Student: The target is a stress-response A/B barrel domain-containing protein from leotiomyceta.

Target sequence (residues unprefixed): MGGKILRVTMFKIPGKENQLKLAENYKKLSTEALKDGKPYILSLQAGPTIEDSRSNGFTFVAKTEFASLEDMKYYDDEDQVHLSLKKTALQMNIQEIVILYAEPLVTL

Starting antibody Fv (chains H: and L:, each numbered sequentially): VH: EVTLKESGPALVKPTQTLTLTCTFSGFSLSTSDVGVGWIRQPPGKALEWLANIYWTESLGYNPSLKNRLTISKDTSKNQVVLTMTNMDPVDTATYYCARRFFLGYDVWGQGTMVTVSS VL: DIQMTQSPSSLSASVGDRVTITCLASEDVYFTVAWYQQKPGKAPKLLIYAVDMLQSGVPSRFSGSGSGTDYTLTISSLQPEDFATYYCQQSYNKTGTFGGGTKVEIK

Folding the sequences together gives this model.
């Protein structure tokens, strides 16, 4: 199963209203994101975190999966729907963003 | 306090290769949506974008100059290096490095004047 | 290659005037347009990014608008410190083309 990329993005966004607006933007992303006119995001799940002290103040999480590192870099640098999401998120008083991505070694 | 400073030769002969170093502080290239780019400006003329290195390590090059340009980073020294081959007198310009955040170059170096002359 | 055609190339205006500068992209550049101000002998300064997002520390008299191929920078009430050259830039598809610049002179 080599080549797939799992990506997790975590946000510190105060305010439930902004967290729900971010979720709406991820829903738009899930239906509209295209590369060369075709869907390329293999899976997308996103939402506000459930309260837990171990979350270190992160309030929103998104998980995306790509077929390759090239597709994940396109998502970061070129996908206009994702860039529109980033623009909207910058207006939400984001305190911190953490992005992790990896090639999964373990899959059920 | 984000800063960037360009360094390299002030004078280059035609056909030689120009190497410019951007030394920066106050940010990391591993920061989300951050990049470092190079822009030049011939005396009295418009800004011309040359290249960018993104936080994803993706590279962008000016298409009309791509065969002459190489951009790279040295993370341990907080430096970005631009190499431009086969210099010509028309390449005489002030060369800037700048930090890119998201969709804009928000912090610029002071620029360095490079003259290409025999 | 994406071209950015900026107009006018120069203009003269009085303090208090509304000033409008336009950029025409050779193809759709979406919301990747930024605007810069440059004074003689100085590095450019970012004013607007992503079409209409005001950079921190920039006065609110500056605004941006547009979509597709047509983009506009507006100065709602020109001030003496605003005489400068203004540049647009697109950032679509890992490129970064600048417009040719607009020199704003105060009458």
């Amino acid at each position: 199963m080599g080549g797939k990329i799992l990506r997790v993005t975590m946000f510190k966004i105060p305010g439930k209203e902004n967290q729900l607006k971010l979720a709406e933007n991820y829903k738009k992303l899930s239906t509209e994101a295209l590369k060369d006119g075709k869907p390329y995001i293999l899976s997308l799940q996103a939402g506000p975190t459930i309260e837990d002290s171990r979350s270190n103040g992160f309030t929103f999480v998104a998980k995306t999966e790509f077929a390759s590192l090239e597709d994940m870099k396109y998502y970061d640098d070129e996908d206009q729907v994702h860039l529109s999401l980033k623009k909207t998120a910058l207006q939400m008083n984001i305190q911190e963003i953490v992005i992790l991505y990896a090639e999964p070694l373990v899959t059920l | 306090e984000v800063t960037l400073k360009e360094s390299g030769p002030a004078l280059v002969k035609p056909t030689q290769t120009l190497t410019l170093t951007c030394t920066f502080s106050g940010f990391s290239l591993s920061t989300s949506d951050v990049g470092v780019g190079w822009i030049r400006q011939p005396p009295g003329k418009a800004l011309e974008w040359l290249a960018n290195i993104y936080w994803t390590e993706s590279l962008g090059y000016n298409p009309s100059l791509k065969n002459r340009l190489t951009i790279s980073k040295d993370t341990s020294k907080n430096q970005v290096v631009l190499t431009m081959t086969n210099m010509d007198p028309v390449d005489t310009a002030t060369y800037y490095c700048a930090r890119r955040f998201f969709l804009g170059y928000d912090v610029w170096g002071q620029g360095t004047m490079v003259t290409v002359s025999s | 290659d994406i071209q950015m055609t900026q107009s006018p190339s120069s203009l003269s205006a009085s303090v208090g005037d509304r000033v409008t500068i336009t950029c025409l992209a050779s193809e759709d550049v979406y919301f990747t347009v930024a605007w810069y101000q440059q004074k003689p002998g100085k590095a450019p300064k970012l004013l607007i990014y992503a079409v209409d997002m005001l950079q921190s520390g920039v006065p609110s008299r500056f605004s941006g608008s547009g979509s597709g191929t047509d983009y506009t920078l507006t100065i709602s009430s020109l001030q003496p410190e605003d005489f400068a050259t203004y540049y647009c830039q697109q950032s679509y598809n890992k490129t970064g083309t600048f417009g040719g610049g607009t020199k704003v002179e105060i009458k």

Tutor: Every structure and change in binding here is a prediction, not a measurement.

Student: What does H:S32I do in CDR-H1?

Tutor: Predicted affinity rises sharply, and this mutant becomes the current lead. Serine only grazes I99, whereas isoleucine rests against both I97 and I99, probably burying a hydrophobic patch on the target's strand.

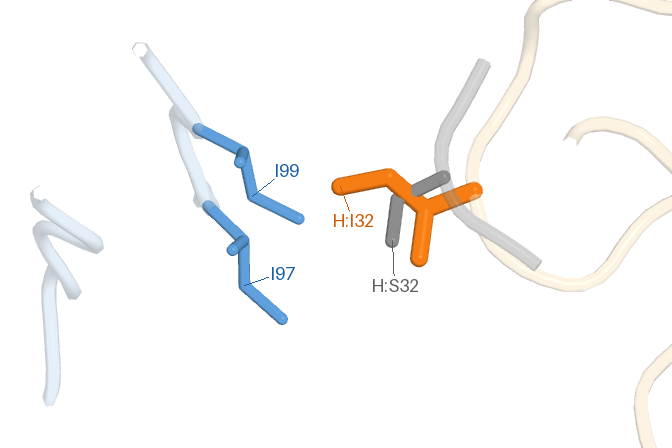
H:S32I beside I97 and I99, with the old side chain gray, the new one orange and target residues blue. In every panel, a dashed line is a polar contact in that particular model; only those that persist from model to model count as bonds in the text.

Student: And L:N93D, in CDR-L3?

Tutor: It scores far below the current lead. Asparagine sits at the edge of E78, so aspartate brings a negative charge close to another. Repulsion is the likely cost.

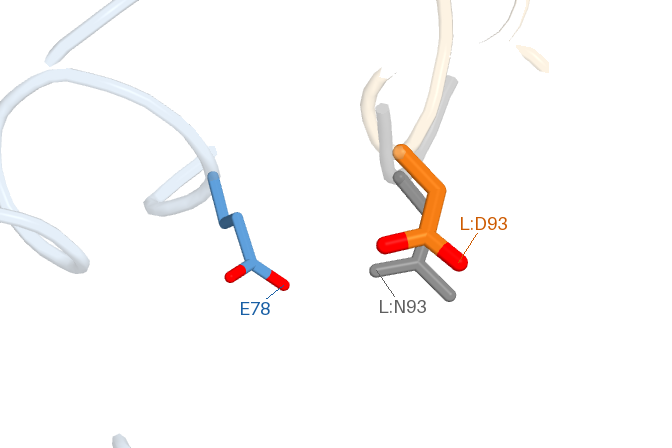
L:N93D beside target E78.

Student: What about L:A50Q in CDR-L2?

Tutor: It is expected to hurt badly. Alanine nestles against K87, with a backbone hydrogen bond to it. The mutant cannot be placed reliably on the target, so crowding by the longer glutamine is only a guess.

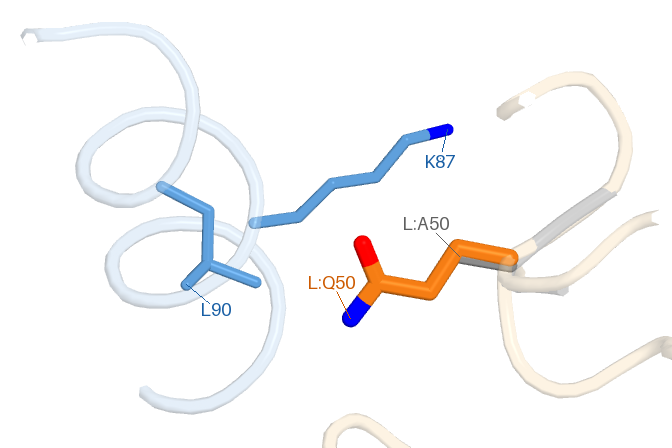
L:A50Q overlaid on the earlier pose, with target K87 and L90.

Student: How does H:D33F fare in CDR-H1?

Tutor: Predicted affinity falls steeply. Phenylalanine contacts K86, L90 and I97 but gives up aspartate's salt bridge to K86. Elsewhere, L:K94 shifts to D77 and loses its salt bridge with E78. The added packing apparently cannot repay the lost charge pairs.

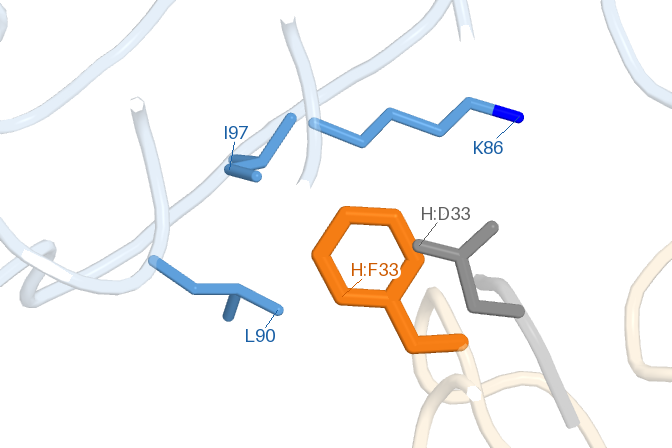
H:D33F among target K86, L90 and I97.

Student: What happens with L:N93H?

Tutor: It scores level with the current lead, so asparagine stays. Histidine turns a glancing contact with E78 into a hydrogen bond, which may merely replace one with water.

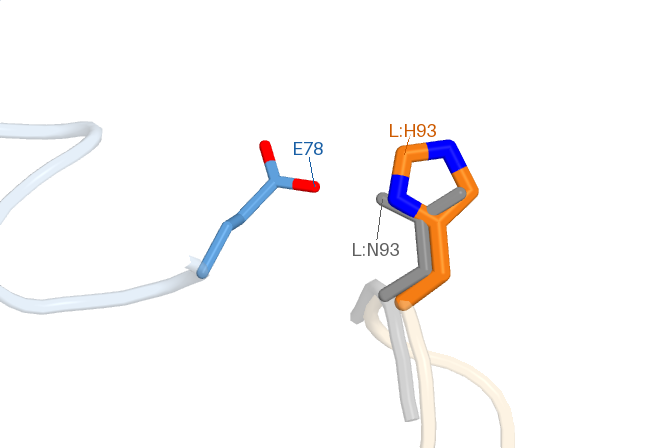
L:N93H near target E78.

Student: And L:M53Q, in CDR-L2?

Tutor: This mutant scores far lower. Methionine lies against K87 and Q91; glutamine keeps the K87 contact and hydrogen-bonds to Q91, while L:Y49 replaces H:F101 against L90. That rearrangement may be costly, or a nonpolar side chain may better suit the carbon stems of K87 and Q91.

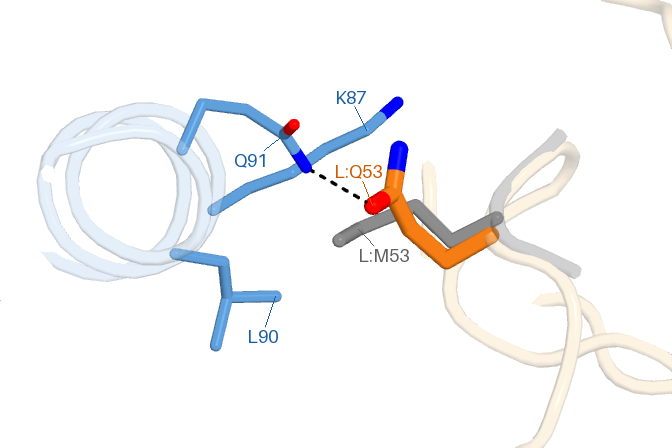
L:M53Q with target K87, L90 and Q91.

Student: What does L:Y30I do in CDR-L1?

Tutor: It is expected to hurt. Both residues contact Q80, and L:Y92 even gains a hydrogen bond to it, so the contacts do not explain the decline.

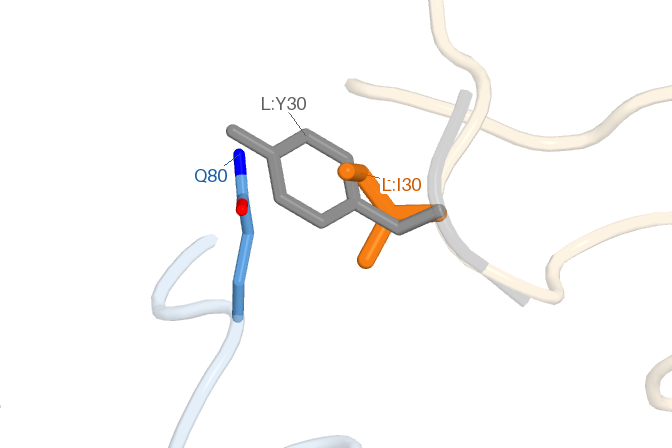
L:Y30I beside target Q80.

Student: How about L:N93S?

Tutor: Predicted affinity is essentially unchanged, and the mutation is not kept. Like histidine, serine hydrogen-bonds to E78, which asparagine only brushes. Avoiding a negative charge seems to matter more here than size or bonding.

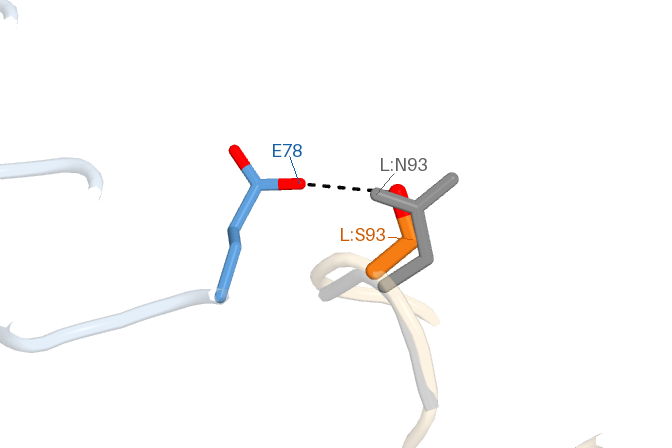
L:N93S near target E78.

Student: What comes of H:T56A in CDR-H2?

Tutor: A large fall in predicted affinity. Threonine sits against D76 and D77 and hydrogen-bonds to D77, while alanine touches only K73. This acidic stretch of helix probably favors a hydrogen-bond donor, which a methyl group cannot supply.

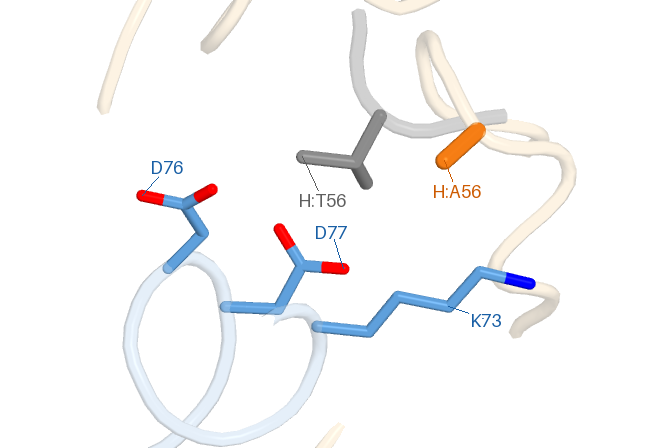
H:T56A with target K73, D76 and D77.

Student: And H:Y54L, in the same loop?

Tutor: It is expected to help, and joins H:S32I in the current lead. Tyrosine hardly meets D77, but leucine settles against it, although H:S58 loses its hydrogen bond to D77. A closer fit may outweigh that loss.

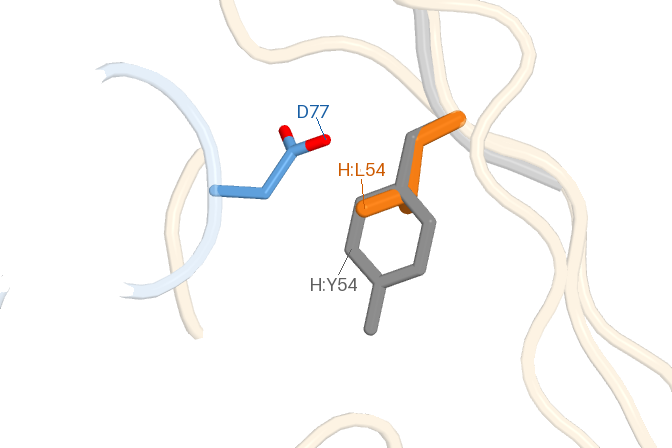
H:Y54L beside target D77.

Student: How does L:A50D compare?

Tutor: It scores far below the current lead. Aspartate might seem a natural partner for K87, but no dependable bound structure emerges. Since glutamine also fares poorly, alanine's close approach to K87 probably leaves room only for something small.

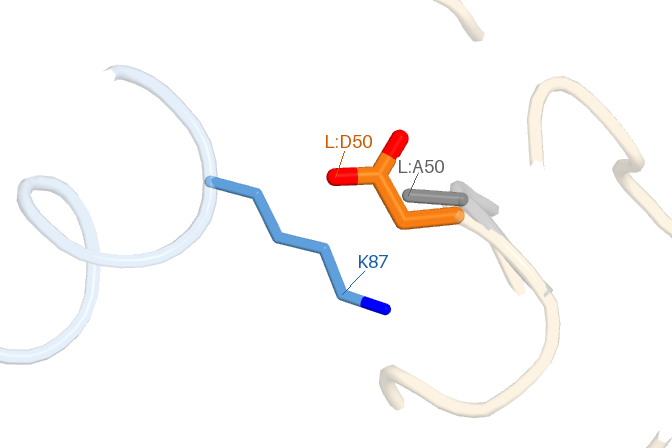
L:A50D overlaid on the earlier pose, with target K87.

Student: What about H:F102W in CDR-H3?

Tutor: Predicted affinity falls sharply. Phenylalanine fits among L83, K86, K87 and L90, where leucines and lysine stems offer a nonpolar helix face. The mutant's placement is uncertain, but tryptophan may be too bulky for that space.

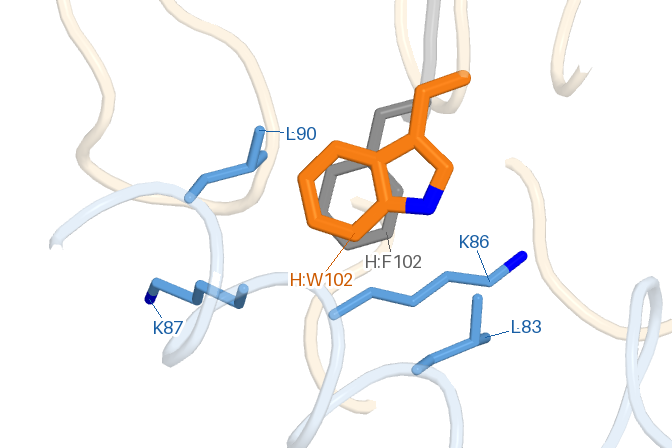
H:F102W with target L83, K86, K87 and L90.

Student: What does H:L54F do?

Tutor: It scores about the same, so leucine remains. Phenylalanine also leans on D77, and the H:S58 hydrogen bond returns without evident benefit. A ring is therefore tolerated, suggesting that tyrosine's drawback is its hydroxyl.

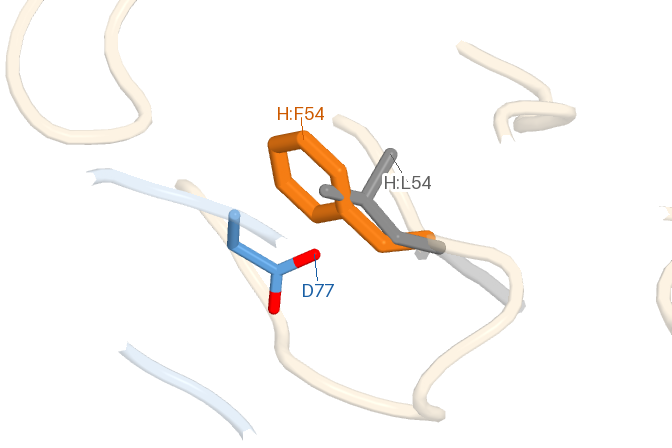
H:L54F beside target D77.

Student: And H:W55H, next door in CDR-H2?

Tutor: That mutation is expected to hurt. Tryptophan spans D76 and I99, whereas histidine only skims D76 and D77, and H:I32 loses touch with I97. The larger ring plausibly helps seat the antibody across both helix and strand.

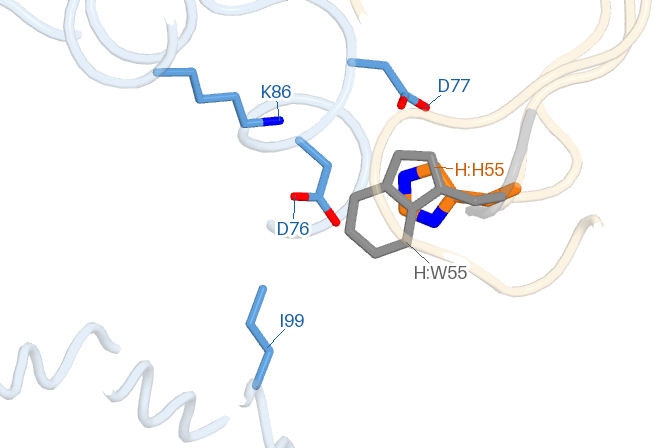
H:W55H with target D76, D77, K86 and I99.

Student: How does H:D33G fare?

Tutor: Far below the current lead. Glycine has no side chain to pair with K86 and may loosen the loop, though its modelled complex is unreliable. Together with the phenylalanine result, this points to the salt bridge as important.

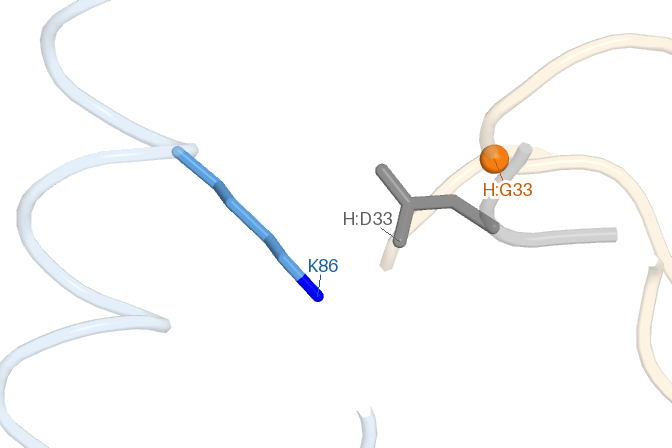
H:D33G beside target K86.

Student: What happens with H:F101S in CDR-H3?

Tutor: Predicted affinity falls a long way. Phenylalanine covers L90, while serine makes no lasting contact with the target. Losing that hydrophobic cover is the likely reason.

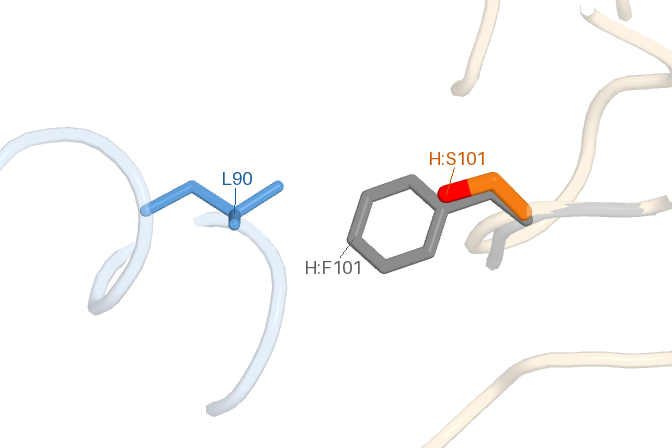
H:F101S near target L90.

Student: What about H:T56H?

Tutor: It scores below the current lead. Histidine keeps the D76 contact and the hydrogen bond to D77, adds packing and a backbone hydrogen bond with K73, and lets H:S58 bond to D77 again. Like alanine, however, it loses threonine's packing against D77, so that snug fit may matter alongside the hydrogen bond.

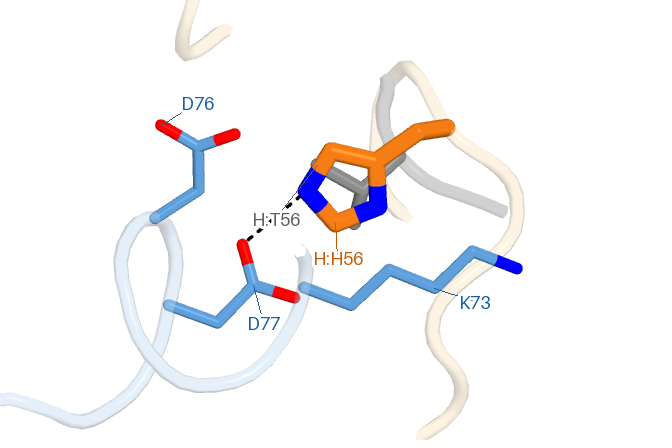
H:T56H with target K73, D76 and D77.

Student: And L:F31I, in CDR-L1?

Tutor: Predicted affinity rises, making this mutant the current lead. Phenylalanine lies along Q80, L83 and S84; isoleucine keeps L83 and trades the others for K87. Its branched aliphatic side chain may match the leucine and lysine stem better than the ring matches its partly polar surroundings.

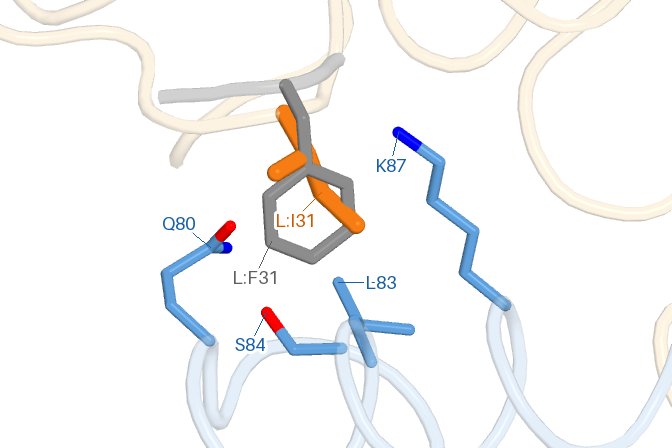
L:F31I with target Q80, L83, S84 and K87.

Student: Which design ranks highest overall?

Tutor: The one carrying H:S32I, H:Y54L and L:F31I. It scores far above the start, and its interface is predicted with confidence.

Its sequence: VH: EVTLKESGPALVKPTQTLTLTCTFSGFSLSTIDVGVGWIRQPPGKALEWLANILWTESLGYNPSLKNRLTISKDTSKNQVVLTMTNMDPVDTATYYCARRFFLGYDVWGQGTMVTVSS VL: DIQMTQSPSSLSASVGDRVTITCLASEDVYITVAWYQQKPGKAPKLLIYAVDMLQSGVPSRFSGSGSGTDYTLTISSLQPEDFATYYCQQSYNKTGTFGGGTKVEIK

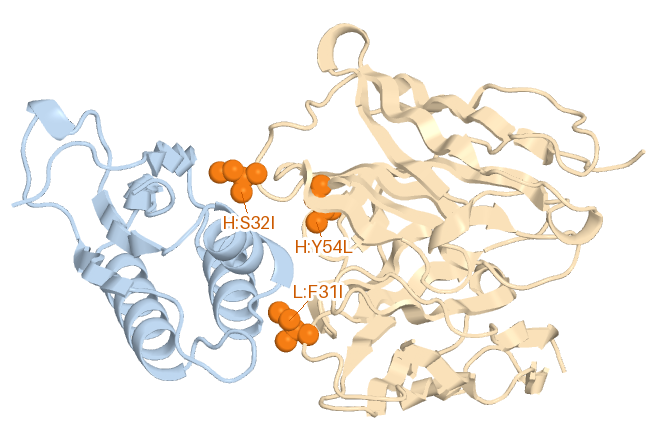
The whole final complex, with the target pale blue, the antibody pale orange and side chains that differ from the start as orange spheres.

Student: So what does this target want from a binder?

Tutor: The predictions favor well-fitted hydrophobic side chains: H:I32 on the strand residues I97 and I99, and H:F101, H:F102, L:I31 and L:M53 along the helix from L83 to Q91. They prefer leucine or phenylalanine at H:54 against D77, and the large rings of H:W55 by D76 and L:Y30 by Q80.

Among polar contacts, they favor the acidic H:D33 paired with K86, and the compact donor H:T56 against D77. Salt bridges from L:D52 to K87 and L:K94 to E78 also appear in the final model, though no mutant tests them directly.

They weigh against enlarging L:A50 or H:F102, shrinking H:W55 or H:F101, making L:M53 polar, removing the charge of H:D33, and placing an acid at L:93 beside E78. An added hydrogen bond is not by itself a reason to expect tighter binding.